User: The target is a lysozyme-like protein from Watersipora subatra, possibly just one domain of it.

Target sequence: MCKKISMFILTLLFMTGINGGIDSSCINCIGKIEGGGRGCQMDGGSLSCGLYQIKHNYWIDCNTGSAWKTCVAAYFCARRCIRRYMDRYGYLCARALGKNVSSLTCEDYGRLHNGGPYGCSKNATLPYVDTMREKCHFCTHFFG

Starting minibinder: MSRRKLTAEERRRLKARLKELVAEVMGPSPELGREIEGLDDATLEDSVEEMEELRRIKRRLAA

This is the structural model for those sequences.
Amino acid sequence: MCKKISMFILTLLFMTGINGGIDSSCINCIGKIEGGGRGCQMDGGSLSCGLYQIKHNYWIDCNTGSAWKTCVAAYFCARRCIRRYMDRYGYLCARALGKNVSSLTCEDYGRLHNGGPYGCSKNATLPYVDTMREKCHFCTHFFG
Amino acid sequence: MSRRKLTAEERRRLKARLKELVAEVMGPSPELGREIEGLDDATLEDSVEEMEELRRIKRRLAA
Repeated sequence: MCKKISMFILTLLFMTGINGGIDSSCINCIGKIEGGGRGCQMDGGSLSCGLYQIKHNYWIDCNTGSAWKTCVAAYFCARRCIRRYMDRYGYLCARALGKNVSSLTCEDYGRLHNGGPYGCSKNATLPYVDTMREKCHFCTHFFG
Repeated sequence: MSRRKLTAEERRRLKARLKELVAEVMGPSPELGREIEGLDDATLEDSVEEMEELRRIKRRLAA
């Protein structure tokens, strides 16, 4: 249970992965918020598709090789797409927030996911952070 | 982690391992089993590593 894990141990685990980009648990959190199936929904004038509601231009930037709708509906492909996207644009988020890329948090990555390459500069992504704080606790978001 | 092309036996073992990890971490899933069978070697290796991480975290949270 979360209460049995010391803050020191949890911090150590988090810090040992800081150069690897977005954590797998954070991708789980984004999946919980998006609540996506394998289909598409219109969102802000363009389609968002799949398990993590990934738009076409987002998918272009993750360069996975598979077709857009096929990839974003596939669990492992979609997660790899998110990881590549965050690796590609993490520096823009870090610059917008005045921090090192290695210091980006799950909430910061959520703003990138929600708002695109400049999402961390947009006030429009702050409600997404509020949702993350409500739905993404260590005990609940790691496993769906 | 090696990025060399997997032998057929290594690929089979990693696919089986990934199915085990999925069942432990997320519960049995025939749909993910089918997806795993179609993974390329790079995605397969990355996905096993990712699921091993999730398994370790899940076990620590349950302790």

Model: All structures and binding outcomes here are computer predictions, not measurements.

User: The first step is E50K+A63Y. Binder E50 hydrogen-bonds to target S24 and forms salt bridges with R79 and R83, while binder A63 grazes target K4. Is this variant a better binder than the starting design?

Model: No, it is predicted to be far poorer, with no reliable placement on the target. A lysine facing two arginines probably repels them, though A63Y may share the blame.

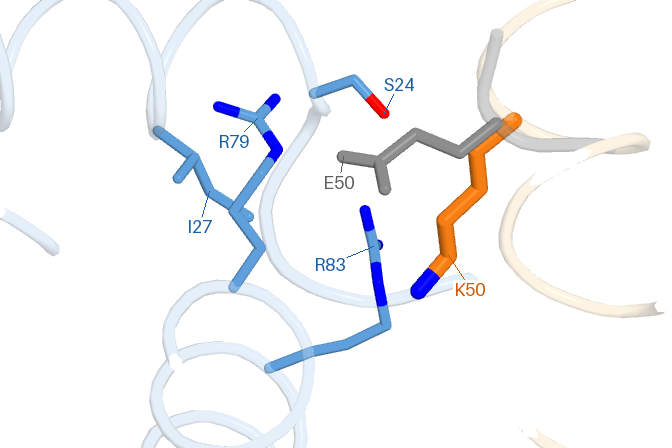
E50K laid onto the earlier pose, with the old side chain gray, the new one orange, and target S24, I27, R79 and R83 blue. Each close-up shows one of several predicted models, with close polar atoms joined by dashes; a bond that most other predictions lack is treated as absent in the text.

User: M51, in the binder's third helix, rests against target F76. After M51F, how well does it bind?

Model: Less well than before, the prediction says. The ring touches both target Y75 and F76, but may fit there less comfortably than flexible methionine.

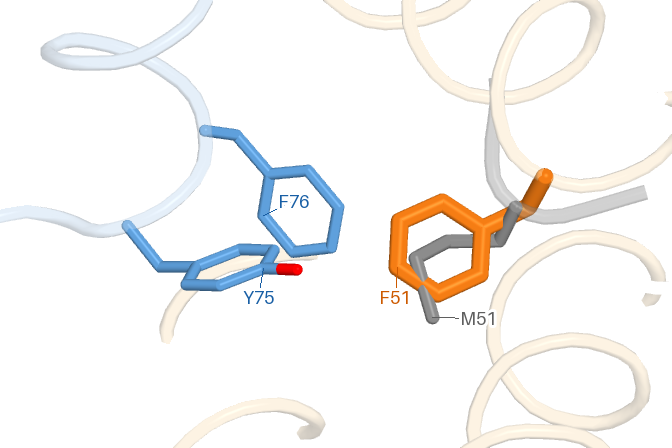
M51F beside target Y75 and F76.

User: Binder E35, in the second helix, lies against target A74, Y75 and F76, hydrogen-bonding to the backbone of the last two. Does E35D send binding up, down or leave it flat?

Model: Sharply down in the model, which finds no dependable pose. Aspartate keeps the charge but is one carbon shorter, probably too short to reach that backbone.

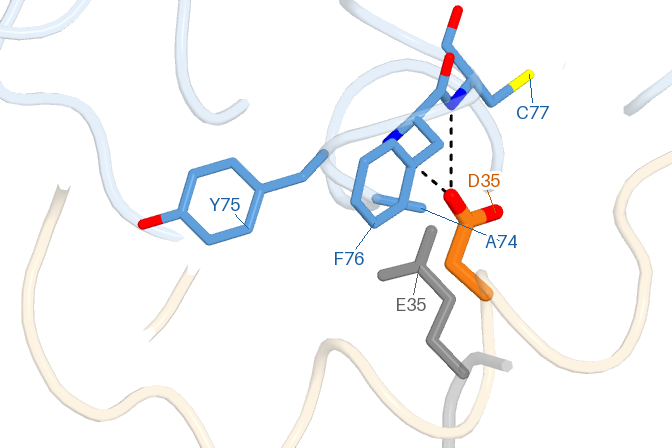
E35D beside target A74, Y75, F76 and C77.

User: E35V+A63I replaces that same glutamate and the alanine near target K4. What is the effect on affinity?

Model: Predicted affinity decreases greatly, and the pose is again uncertain. Valine's side chain cannot hydrogen-bond, which fits a need for glutamate here, although the two replacements are not separated.

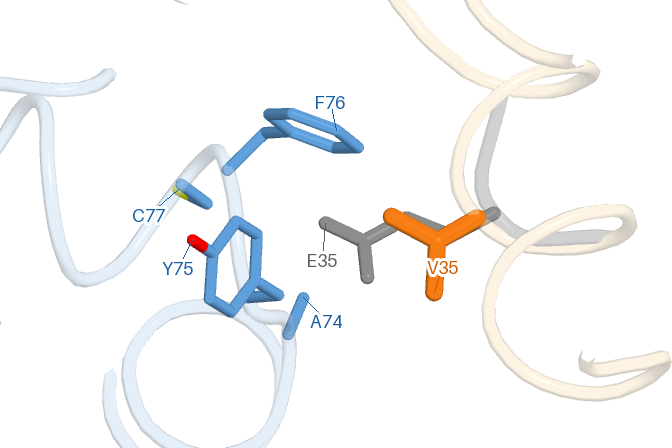
E35V laid onto the earlier pose, beside target A74, Y75, F76 and C77.

User: L61, late in the binder's third helix, touches target I5 and F142. Does L61A bind less well than the starting design?

Model: No, it is predicted to bind better and becomes the incumbent, the design later steps build on. The alanine has no lasting target contact, so the contacts do not explain the gain.

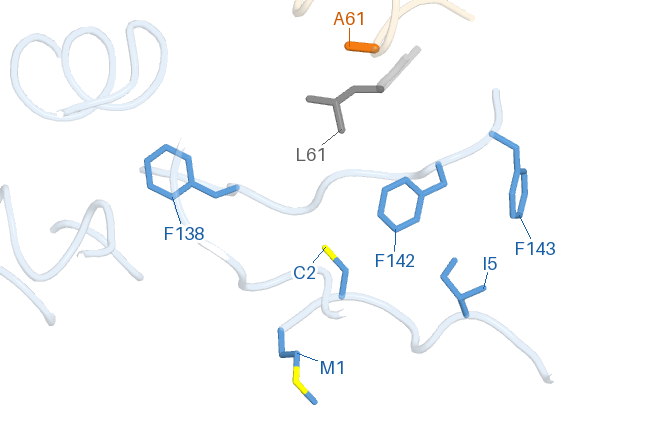
L61A with target residues including I5, F142 and F143.

User: Binder M51 now touches both target Y75 and F76. On this background, does M51F outperform the incumbent?

Model: No, it underperforms badly in the prediction, with no trustworthy pose. Both backgrounds suggest that a rigid ring crowds this spot.

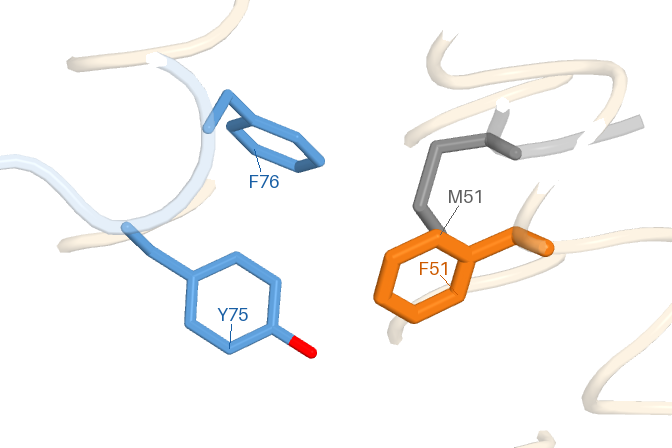
M51F on the L61A background, beside target Y75 and F76.

User: Next is E50Y+L54T. Binder E50 engages target S24, R79 and R83, and binder L54 leans on S24. Is this a better binder?

Model: No, it is modelled as much poorer, and it sits differently. Y50 meets target N28, G31 and K32, while T54 only brushes target L51. Added bulk at 50 and a smaller side chain at 54 could each unsettle the original fit.

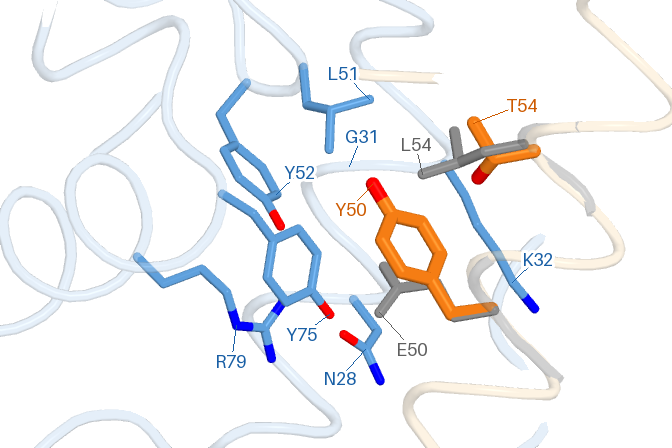
E50Y+L54T, with the old binder laid onto the new pose, near target residues including N28, G31, K32 and L51.

User: Binder E49, in the third helix, has no regular target contact. How well does E49D bind?

Model: Probably less well than the incumbent, and the modelled pose shifts. D49 makes no regular contact either, so the cause may be indirect: aspartate favors helices less than glutamate does.

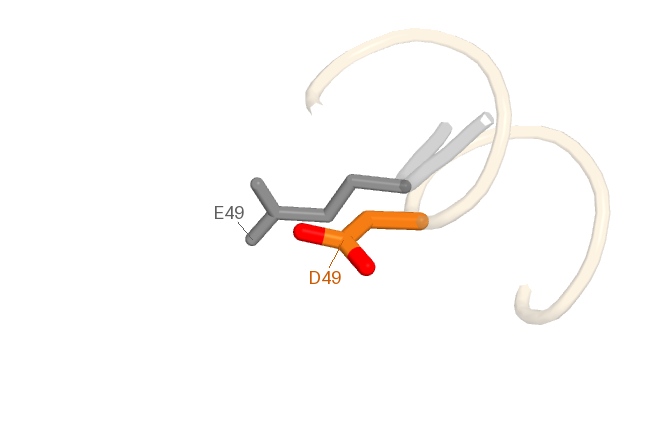
E49D, with no target residue close enough to draw.

User: Binder I36, in the second helix, sits against target F76. Up, down or flat for I36V?

Model: Down, by prediction. Valine still touches F76, but with one carbon fewer it probably covers the ring less fully.

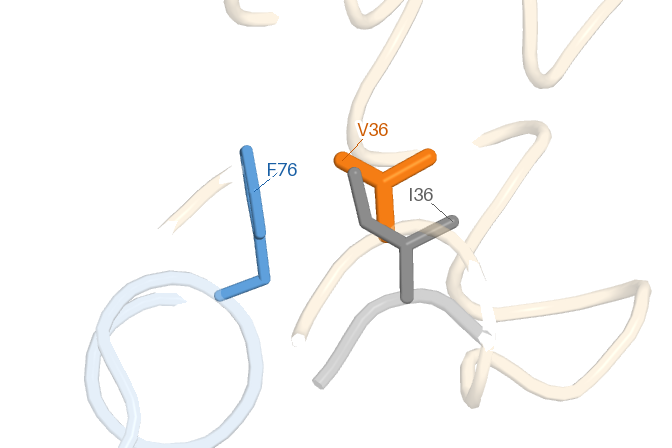
I36V beside target F76.

User: Binder E53 hydrogen-bonds to target S24 but lies near the like-charged D23. How does E53S affect affinity?

Model: Computed affinity decreases. Serine has no consistent target contact, though binder E35 gains a hydrogen bond to the backbone of target C77. Reaching S24 seems to matter more than escaping the repulsion.

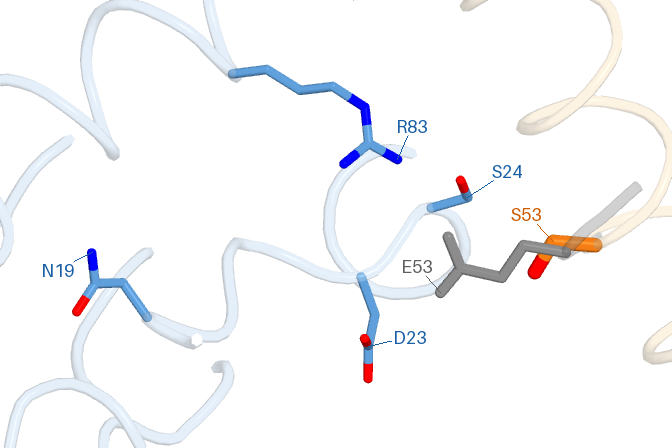
E53S near target N19, D23, S24 and R83.

User: M26, in the binder's first helix, lies against target Y75. Does M26K bind less well than the incumbent?

Model: No, it is expected to bind better and becomes the incumbent. Lysine keeps the Y75 contact and hydrogen-bonds to the backbone of target G144, while binder I57 and K58 gain contact with target F142. Its long carbon stem plausibly stands in for methionine while adding a polar tip.

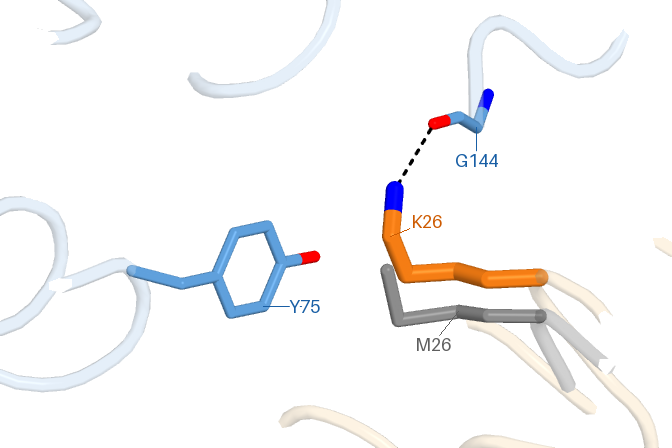
M26K beside target Y75 and G144.

User: Binder S47, in the third helix, touches target F76. Does S47Y outperform the incumbent?

Model: No, it is predicted to underperform by a wide margin. Tyrosine still meets F76, but the binder loses D46's salt bridge to target R80, E50's packing against R79 and E53's bond to the S24 backbone. The large ring probably wedges the helix away.

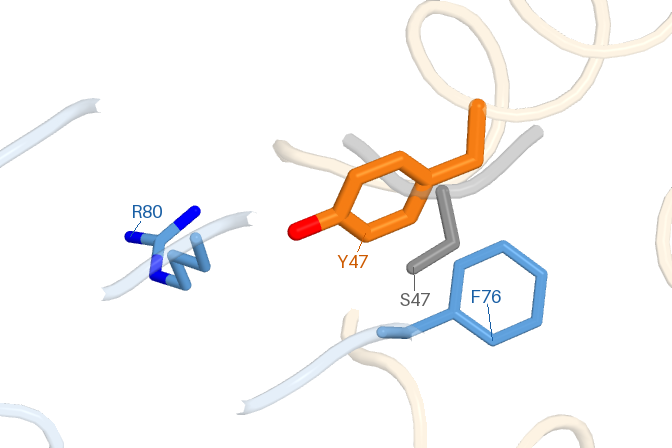
S47Y beside target F76 and R80.

User: Binder K58 rests on target F142. Is K58E a better binder?

Model: No, it is a poorer one in the model. The pose shifts and glutamate holds no target contact, although binder T43 gains target F76 and E50 presses against R83. The shorter, oppositely charged side chain may suit the F142 region less well.

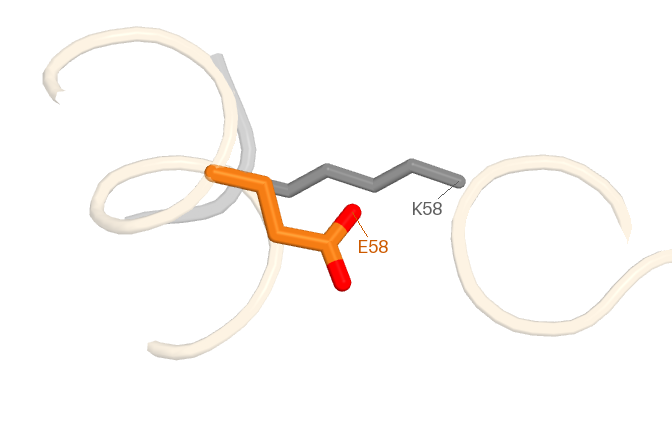
K58E, with the old binder laid onto the new pose and no target residue close enough to draw.

User: Binder E50 touches target S24 and pairs with R79 and R83. After E50N, how well does it bind?

Model: About as well as before, by prediction, so the incumbent stays. N50 makes side-chain and backbone hydrogen bonds with S24 and touches R83. Binder T43 gains target F76, while D46 loses its salt bridge to R80. The new hydrogen bonds may offset the lost charge pairs.

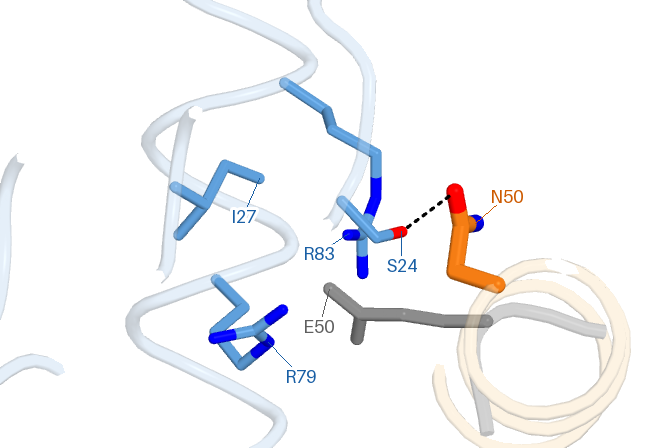
E50N beside target S24, I27, R79 and R83.

User: Binder K26 touches target Y75 and bonds to the G144 backbone. Up, down or flat for K26L?

Model: The prediction is down. Leucine keeps Y75 but loses the G144 bond, and binder E53 loses its bond to the target S24 backbone. Like methionine, leucine lacks the charged tip that seems useful here.

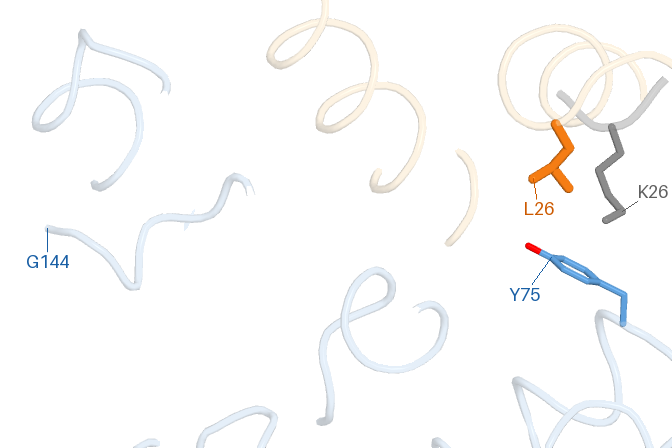
K26L beside target Y75 and G144.

User: Now E31K+E50D. Binder E31, in the second helix, forms a salt bridge with target R38, and E50 pairs with R79 and R83. What happens to affinity?

Model: Predicted affinity increases, making this the incumbent. D50 keeps both salt bridges and adds side-chain and backbone hydrogen bonds with target S24, while K31 faces the like-charged R38. The pose shifts: binder L32 and T43 gain target F76, E53 touches D23, and K58 leaves F142. Aspartate may combine asparagine's short reach with glutamate's charge, but neither replacement can be credited alone.

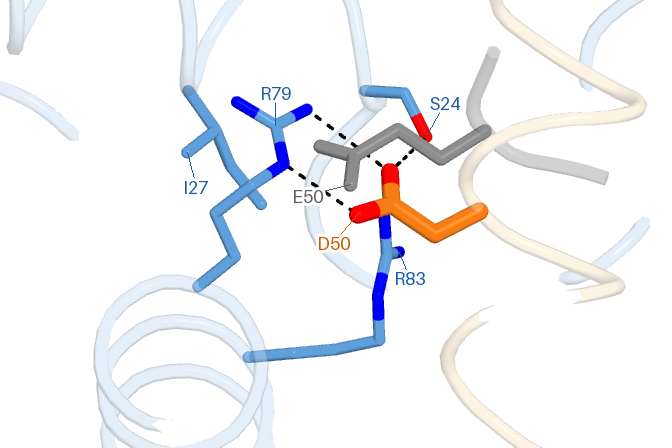
E50D beside target S24, I27, R79 and R83.

User: In A42S+D50E, binder A42 just skims target R80, and D50 holds S24, R79 and R83. Does this bind less well than the incumbent?

Model: Yes, far less well in the prediction. S42 hydrogen-bonds to R80, and E50 keeps the salt bridges but not the S24 hydrogen bonds. Binder L32 and T43 lose target F76, and D46 no longer nestles against R80. The longer acid may undo the closer fit, though A42S could also be responsible.

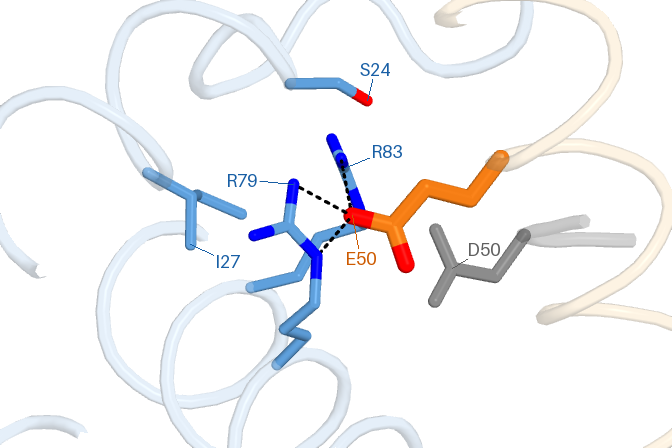
D50E beside target S24, I27, R79 and R83.

User: Which design is best overall, and what does this target want?

Model: The best carries M26K+E31K+E50D+L61A. It is predicted to bind far better than the start, with a confidently modelled interface.

Final sequence: MSRRKLTAEERRRLKARLKELVAEVKGPSPKLGREIEGLDDATLEDSVEDMEELRRIKRRAAA

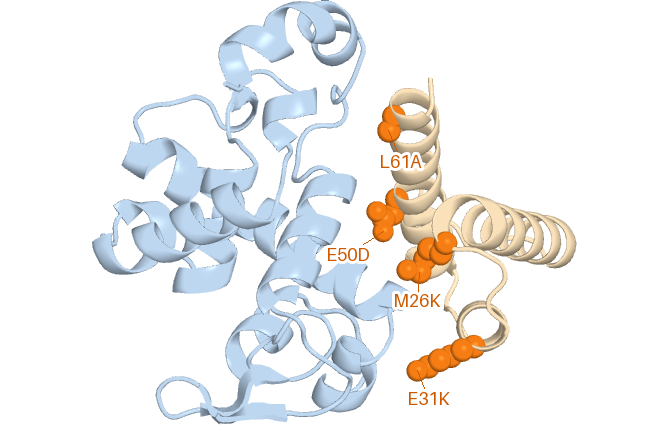
The final complex, with the target pale blue, the binder pale orange and side chains that differ from the start as orange spheres.

The predictions favor a snug, largely nonpolar cradle around target Y75 and F76. Binder L18, V22, L32, I36, L39, T43, S47 and M51 surround F76, with L32 and M51 also meeting Y75. Isoleucine is preferred to valine at 36, flexible methionine at 51 and a small side chain at 47. Beside Y75, binder position 35 seems to need glutamate's reach to the target backbone, and 26 does best with lysine.

The neighboring polar patch favors acids: binder D46 pairs with target R80, D50 with R79, R83 and S24, and E53 bonds to S24. Asparagine matches glutamate at 50, so hydrogen bonding may count alongside charge. The salt bridge to target R38 and a large side chain at binder 61 appear dispensable.

The predictions argue against aromatic rings at binder 47 and 51, shortening the acids at 35, 49 or 53, glutamate at 58 and, less certainly, lysine or tyrosine at 50.